Q: The target is a haemin-degrading HemS/ChuX domain-containing protein from Archaea.

Target sequence: MLFDLLSDIVKIDDVLLIIKNNVAVSETRSNSLSIRQKEKWITIGDNDGPSHMHINSELITHAEFVEEQKPDLISFSIRFYDQNQERVIGAFFTKMYDLNNHLVVGRKKIYDDLNQKYGSKIKF

Starting antibody Fv, with heavy (HC) and light (LC) chains each numbered sequentially: VH: QITLKESGPTLVKPTQTLTLTCTFSGFSLSTSGVTVSWIRQPPGKALEWLALIGQNDKKFNNPSLKSRLTVTKDTSKNQVVLTMTNMDPVDTATYYCARVQYNNALDYWGQGTLVTVSS VL: DIQMTQSPSSLSTSVGDRVTITCRASQGIYYQLAWYQQKPGKAPKLLIYETTKLQSGVASRFSGSGSGTDFTFTISSLQPEDVATYFCQQGYIYTLTFGQGTKLEIK

In silico complex, binder last:
């Protein structure tokens, strides 16, 4: 379930995969990234490529689809949490608005179709 | 009725700077969400996007030409201006301005102006 | 940069025939595809936006379909006034790009 969801996300261009801690924020754009799993480790990106990440699948307990109202726009994300309810990975959809700030209906449909496929709240 | 009209020189010498003006009627550039694009078409060839300017002076230029292009907006005159430096005979084309609409489609186009770059 | 490839480059057919033109993007464009008609000496005219939506005032014989990277433009019954060059355009990446065009003629 987790690998299938992450695989579907990585196939979508212009999604920012965000990992942050108290010191730094790392943002990786989904474009042209591979994904694979060996045992508990999910790897996004090629090991000898410009960037990659290793995700311990055993430590992600649930995810949710989040639409958050911001001052100028709605933010569309899929957020992944550990057993302590801490967000460990965020997948933030970019290019959801055209040059005139209208919602891109075709791209919103991609987000909504994933939401329907997996449900708004997902336990692993 | 919404119209756009390109104006400027029709003949330019190599190395000179081209300045084209797009003048609008039937809508205002001060209206939120209005974006205007410049496109060119060499005779008998495909359309090539050049640059666009949106609200809050948000600008994007074709990467292959971006050092040569400047786009500006004068909302008081309801005009957008394209400047293209170091003109060359390969830049001979019909130049269009167009309004950007939903999904970044171009719903209203000017009639176009042919610019010939020749000695 | 997203490259748009149209097929065929030219087409000659008869009044009343069904016309199909295809457009392929070098990456997914999430339905952000427009189709234009351009007659000689004239500016392009928007026919279809968001893959399937007809621009106001455009005849219902024009239609669009597709998803992902593969898109199709159709004229259900060709009329004499439809002789033109047709272009696709992606609007997903702000550096807009056009297909190379399809010249449509009547036999």
């Amino acid at each position: 379930m987790l690998f299938d969801l992450l695989s579907d996300i990585v196939k979508i261009d212009d999604v920012l995969l965000i990992i942050k801690n108290n010191v730094a924020v790392s943002e990786t754009r989904s474009n042209s990234l591979s994904i694979r799993q060996k045992e508990k480790w999910i790897t996004i990106g090629d090991n000898d490529g410009p960037s990659h990440m290793h995700i311990n699948s055993e430590l992600i307990t649930h995810a949710e689809f989040v639409e958050e109202q911001k001052p100028d726009l709605i933010s569309f994300s899929i957020r992944f949490y550990d057993q302590n309810q801490e967000r460990v990975i965020g997948a933030f959809f970019t290019k959801m608005y055209d040059l005139n700030n209208h919602l891109v209906v075709g791209r919103k449909k991609i987000y909504d179709d994933l939401n329907q496929k997996y449900g708004s709240k997902i336990k692993f | 009725q919404i119209t756009l009209k390109e104006s400027g020189p029709t003949l330019v010498k190599p190395t000179q700077t081209l300045t084209l003006t797009c003048t609008f009627s039937g809508f205002s550039l001060s209206t939120s969400g209005v974006t205007v694009s410049w496109i060119r078409q060499p005779p008998g060839k495909a359309l090539e996007w050049l640059a666009l300017i949106g609200q809050n002076d948000k600008k994007f230029n074709n990467p292959s030409l971006k050092s040569r292009l400047t786009v500006t907006k004068d909302t008081s005159k309801n005009q957008v201006v394209l400047t293209m430096t170091n003109m060359d005979p390969v830049d001979t084309a019909t130049y269009y301005c167009a309004r950007v609409q939903y999904n970044n489609a171009l719903d209203y186009w000017g009639q176009g102006t042919l610019v010939t770059v020749s000695s | 940069d997203i490259q748009m490839t149209q097929s065929p480059s030219s087409l000659s057919t008869s009044v009343g025939d069904r016309v199909t033109i295809t457009c392929r993007a070098s990456q997914g464009i999430y339905y952000q595809l427009a189709w234009y008609q351009q007659k000689p000496g004239k500016a392009p005219k928007l026919l279809i936006y968001e893959t399937t939506k007809l621009q106001s005032g455009v005849a219902s014989r024009f239609s669009g379909s597709g998803s992902g990277t593969d898109f199709t433009f159709t004229i259900s019954s060709l009329q004499p006034e439809d002789v033109a060059t047709y272009f696709c355009q992606q609007g997903y990446i702000y550096t807009l790009t056009f297909g190379q065009g399809t010249k449509l003629e009547i036999k």

A: All structures and outcomes here are computed predictions, not measurements.

Q: The first trial is LC Y92G. In CDR-L3, Tyr92 hydrogen-bonds to target Asp14 and Arg107 and packs against both, as well as Lys95. How does glycine fare?

A: It ranks far lower than the start, and the complex cannot be modelled with confidence. Glycine removes both ring and hydroxyl, which probably costs the packing and the hydrogen bonds together.

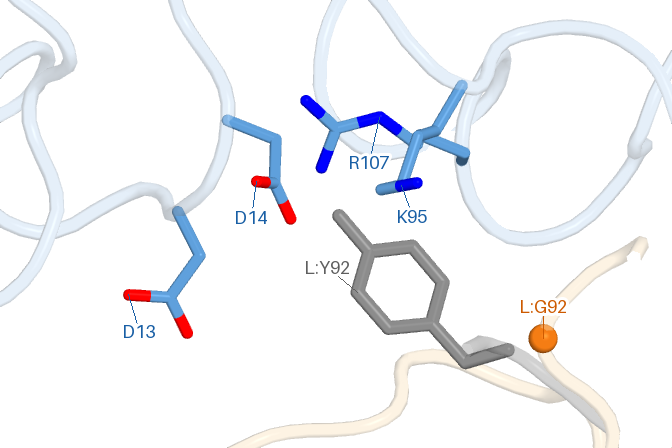
LC Y92G is overlaid on the earlier pose, with the old side chain gray, the new residue orange, and target Asp13, Asp14, Lys95 and Arg107 blue. Throughout, dashed lines are the polar contacts of just the one model drawn; only those that persist from model to model count as bonds in the text.

Q: What about LC Y92S, which offers those same target residues a hydroxyl without the ring?

A: This also ranks far lower, with no reliable binding arrangement. Serine is probably too short to put its hydroxyl where tyrosine does, and it has little surface for packing.

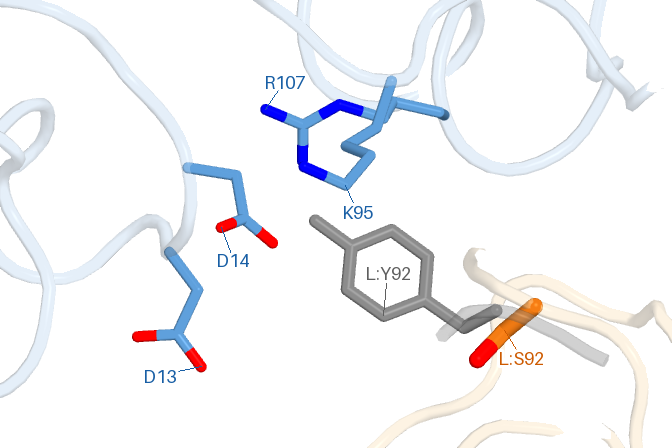
LC Y92S is shown with target Asp13, Asp14, Lys95 and Arg107.

Q: In CDR-H3, HC Tyr102 rests against target His102. What does HC Y102P do?

A: The design drops far below the start, and its placement on the target is uncertain. Proline gives up the aromatic contact and restricts the backbone, so it may also distort the loop.

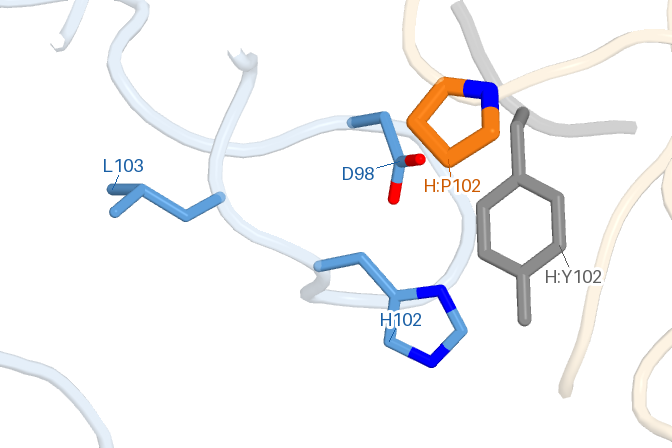
HC Y102P appears beside target Asp98, His102 and Leu103.

Q: Nearby, HC Asn104 lies against target Leu99 and hydrogen-bonds to its backbone. How does HC N104F compare?

A: It ranks far lower, leaving no trustworthy contacts to inspect. Phenylalanine's side chain cannot form that hydrogen bond and may be too bulky for the space.

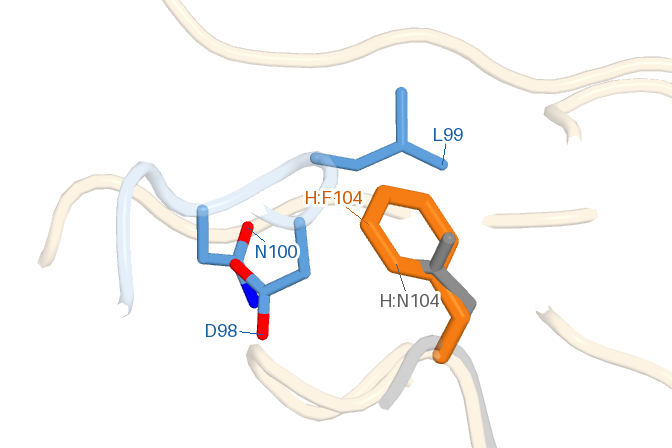
HC N104F is overlaid on the earlier pose near target Asp98, Leu99 and Asn100.

Q: And HC Y102E, which swaps the ring against target His102 for an acid?

A: That ranks lower, so the start remains the running best. The binding geometry is again unresolved. Since glutamate lacks proline's backbone restriction yet still loses ground, the tyrosine contact itself probably matters.

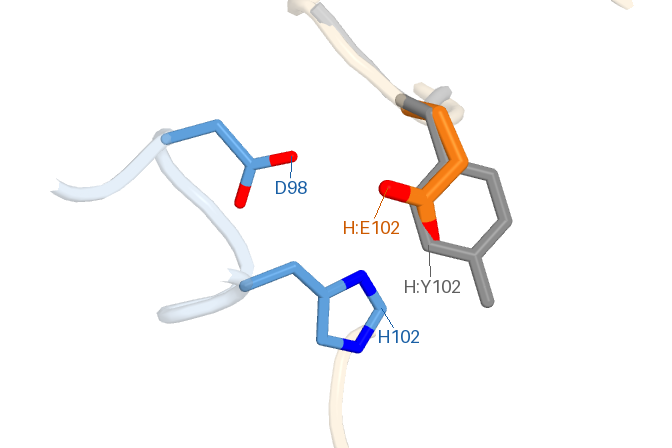
HC Y102E is shown with target Asp98 and His102.

Q: LC Ile93 in CDR-L3 leans on target Lys95. What happens with LC I93E?

A: The variant ranks higher and becomes the running best. LC Glu93 only grazes target Lys95, while HC Lys58 gains a hydrogen bond to the backbone of target Leu99. A negative charge near the lysine plausibly helps, although this model shows no salt bridge between them.

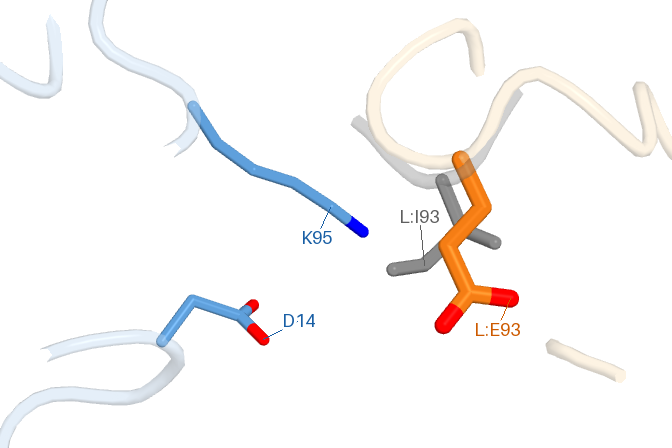
LC I93E appears beside target Asp14 and Lys95.

Q: With that carried forward, HC K58R changes the CDR-H2 lysine now bonded to the backbone of target Leu99. Does it matter?

A: The ranking is about level, and lysine stays. Arginine makes only glancing contact with target Leu99, which suggests that the lysine's hydrogen bond contributes little.

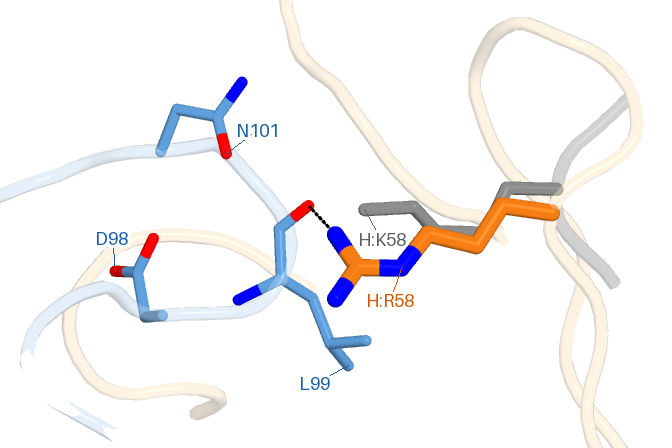
HC K58R is shown with target Asp98, Leu99 and Asn101.

Q: HC Asn103 in CDR-H3 uses its backbone to hydrogen-bond to target Asp98. What comes of HC N103G?

A: It ranks higher and is carried forward. Glycine keeps the backbone bond, so the asparagine side chain seems dispensable, and the added freedom may let the loop settle more comfortably. The bond from HC Lys58 to target Leu99 disappears, another sign that it is minor.

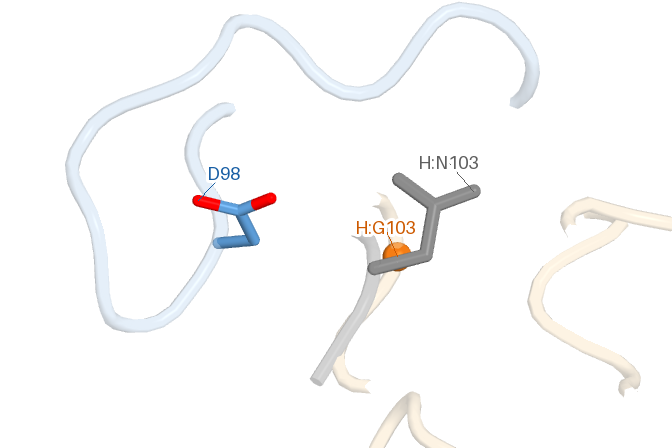
HC N103G appears next to target Asp98.

Q: In this running best, LC Tyr92 hydrogen-bonds to target Asp14 and lies against Lys95 and Arg107. How does LC Y92G do here?

A: It ranks lower, so tyrosine stays. Glycine scarcely reaches target Lys95. LC Tyr30 picks up contact with that lysine and trades a hydrogen bond to target Asp13 for one to Asp14, but this apparently cannot replace the missing side chain.

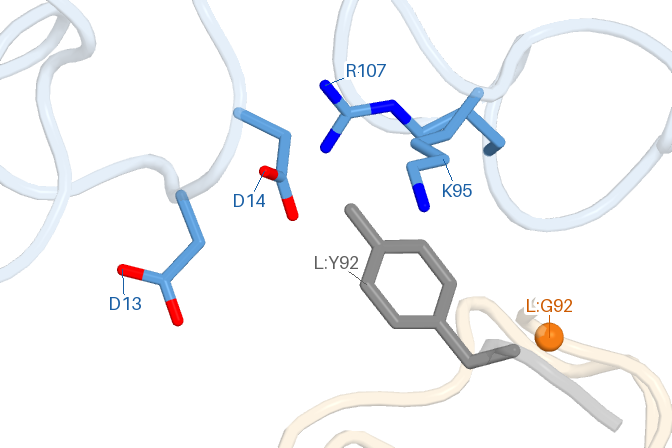
LC Y92G is shown with target Asp13, Asp14, Lys95 and Arg107.

Q: The next trial pairs HC N104A with LC Y92N. HC Asn104 now packs against target Asp98 and Leu99, still bonding to the latter's backbone, and LC Tyr92 has the contacts just described. What is the result?

A: Together they rank far lower, and no dependable complex emerges. Alanine has no side-chain amide to bond with, and asparagine lacks tyrosine's reach and ring. Either could be responsible, and this trial cannot separate them.

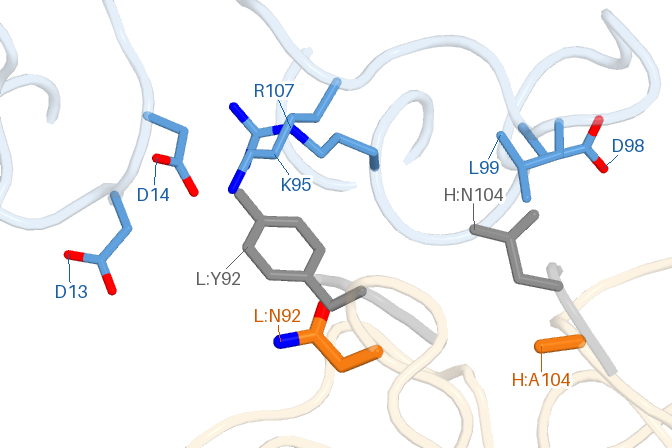
LC Y92N and HC N104A appear with target Asp13, Asp14, Lys95, Asp98, Leu99 and Arg107.

Q: In CDR-L1, LC Tyr31 sits against Gly106 and Lys109, in the target's helical region. What about LC Y31N?

A: This ranks higher, giving a new running best. LC Asn31 only brushes target Val104, but its neighbour LC Tyr30 changes partners. It leaves target Asp13, packs against Val104 and Gly106, and hydrogen-bonds to Arg107. The smaller residue may give the adjacent ring room to settle against the helix.

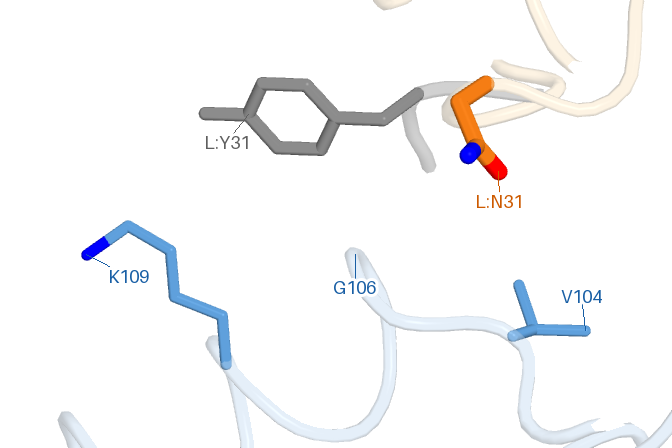
LC Y31N is shown with target Val104, Gly106 and Lys109.

Q: HC N104L puts a similarly sized side chain where asparagine contacts target Asp98 and Leu99 and bonds to the backbone. Where does it rank?

A: Far lower, with no clear docking position. Because leucine suffers as phenylalanine does, loss of the polar amide is a likelier explanation than bulk alone.

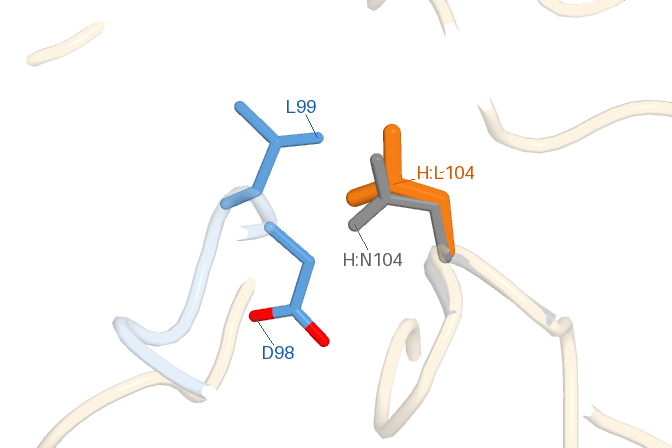
HC N104L is overlaid on the earlier pose beside target Asp98 and Leu99.

Q: Now HC Q55Y comes with LC Y92W. HC Gln55 in CDR-H2 just skims target Asn101, while LC Tyr92 bonds to target Asp14 and Arg107 and packs against both and Lys95. How does the pair fare?

A: It falls far below the running best. LC Trp92 packs against target Lys95, Val104 and Arg107 but makes none of the tyrosine's hydrogen bonds, and LC Tyr94 loses a bond to the backbone of target Tyr97. HC Tyr55 touches target Leu99, Asn100 and Asn101 only lightly. The lost bonds are a plausible cause, though neither mutation is tested alone.

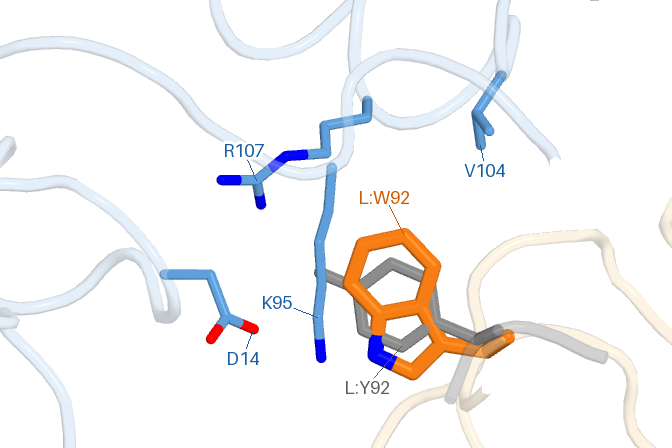
LC Y92W appears with target Asp14, Lys95, Val104 and Arg107.

Q: What about HC G54S with LC E93D? HC Gly54 in CDR-H2 has no consistent target contact, and LC Glu93 by now forms a salt bridge with target Lys95.

A: The pair ranks higher, and both mutations are kept. LC Asp93 retains the salt bridge, and HC Ser54 grazes target Leu99. Their neighbours gain packing, HC Gln55 against target Asn100 and LC Tyr94 against target Lys95. Both loops may fit more closely, but the gain cannot be assigned to either mutation.

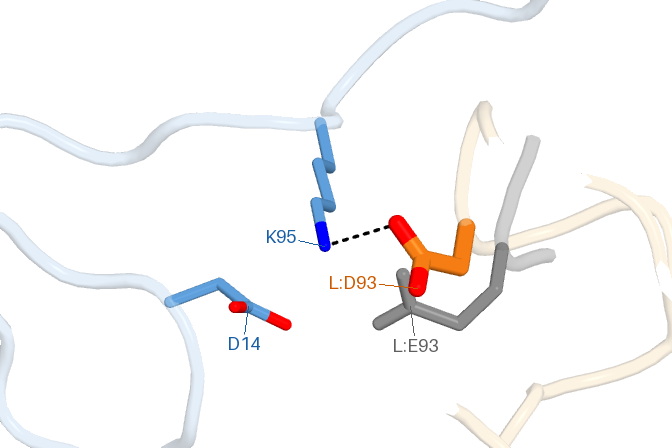
LC E93D is shown with target Asp14 and Lys95.

Q: LC Tyr30 now lies against target Val104, Gly106, Arg107 and Ile110, with a hydrogen bond to that arginine. What does LC Y30L do?

A: Leucine ranks lower and is not kept. It still meets target Gly106 and Arg107, but loses the hydrogen bond and the packing against Val104 and Ile110. LC Tyr92 also stops packing against target Arg107. These losses probably outweigh any relief from LC Glu50 no longer sitting close to the like-charged target Asp98.

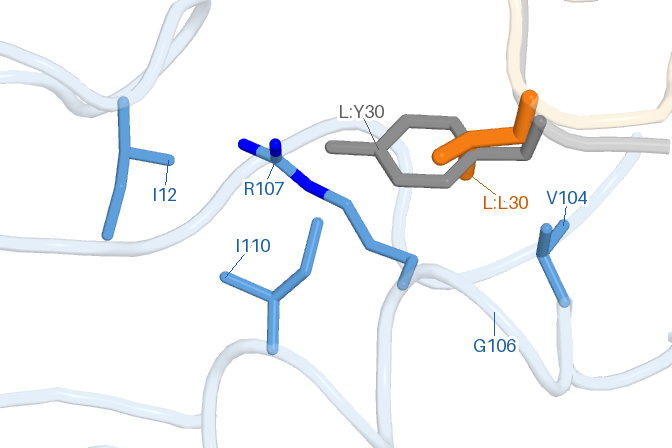
LC Y30L appears with target Ile12, Val104, Gly106, Arg107 and Ile110.

Q: Which design ranks highest overall?

A: The one carrying HC G54S, HC N103G, LC Y31N and LC I93D. It ranks far higher than the start, and its interface is predicted with confidence.

Its sequence is: VH: QITLKESGPTLVKPTQTLTLTCTFSGFSLSTSGVTVSWIRQPPGKALEWLALISQNDKKFNNPSLKSRLTVTKDTSKNQVVLTMTNMDPVDTATYYCARVQYGNALDYWGQGTLVTVSS VL: DIQMTQSPSSLSTSVGDRVTITCRASQGIYNQLAWYQQKPGKAPKLLIYETTKLQSGVASRFSGSGSGTDFTFTISSLQPEDVATYFCQQGYDYTLTFGQGTKLEIK

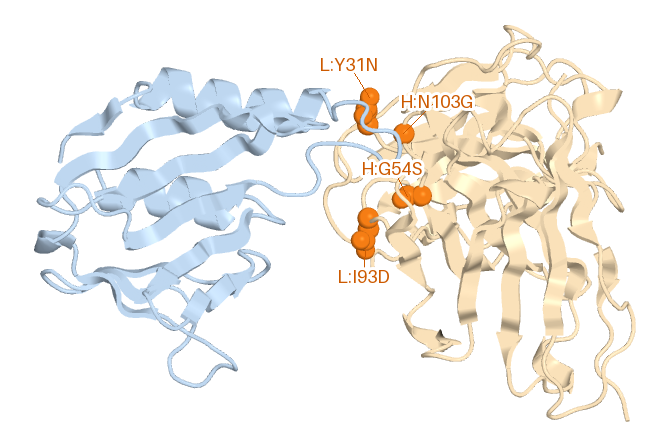
The whole final complex shows the target in pale blue and the binder in pale orange, with side chains that differ from the start as orange spheres.

Q: What does this target want from a binder?

A: Around target Asp14, Lys95 and Arg107, the predictions favor tyrosine at LC 92, combining packing with hydrogen bonds, and an acid at LC 93 to pair with the lysine. At the target helix they favor LC Tyr30, with a smaller neighbour such as asparagine at LC 31.

Along the target loop from Asp98 to His102, they favor tyrosine at HC 102 for packing, glycine at HC 103, where the backbone does the bonding, and asparagine at HC 104 to meet the target backbone. In the model, HC Thr35, Leu52 and Phe60 and LC Tyr94 also surround target Leu99, while HC Thr35 and the backbone of HC Val100 bond to target Asn100, though no trial tests these positions.

The predictions argue against shrinking LC Tyr92, putting leucine at LC 30, placing proline or glutamate at HC 102, or making HC 104 hydrophobic. Tryptophan at LC 92 is suspect too, though it appears only in a pair. Where a side chain both packs and hydrogen-bonds, they favor keeping both abilities.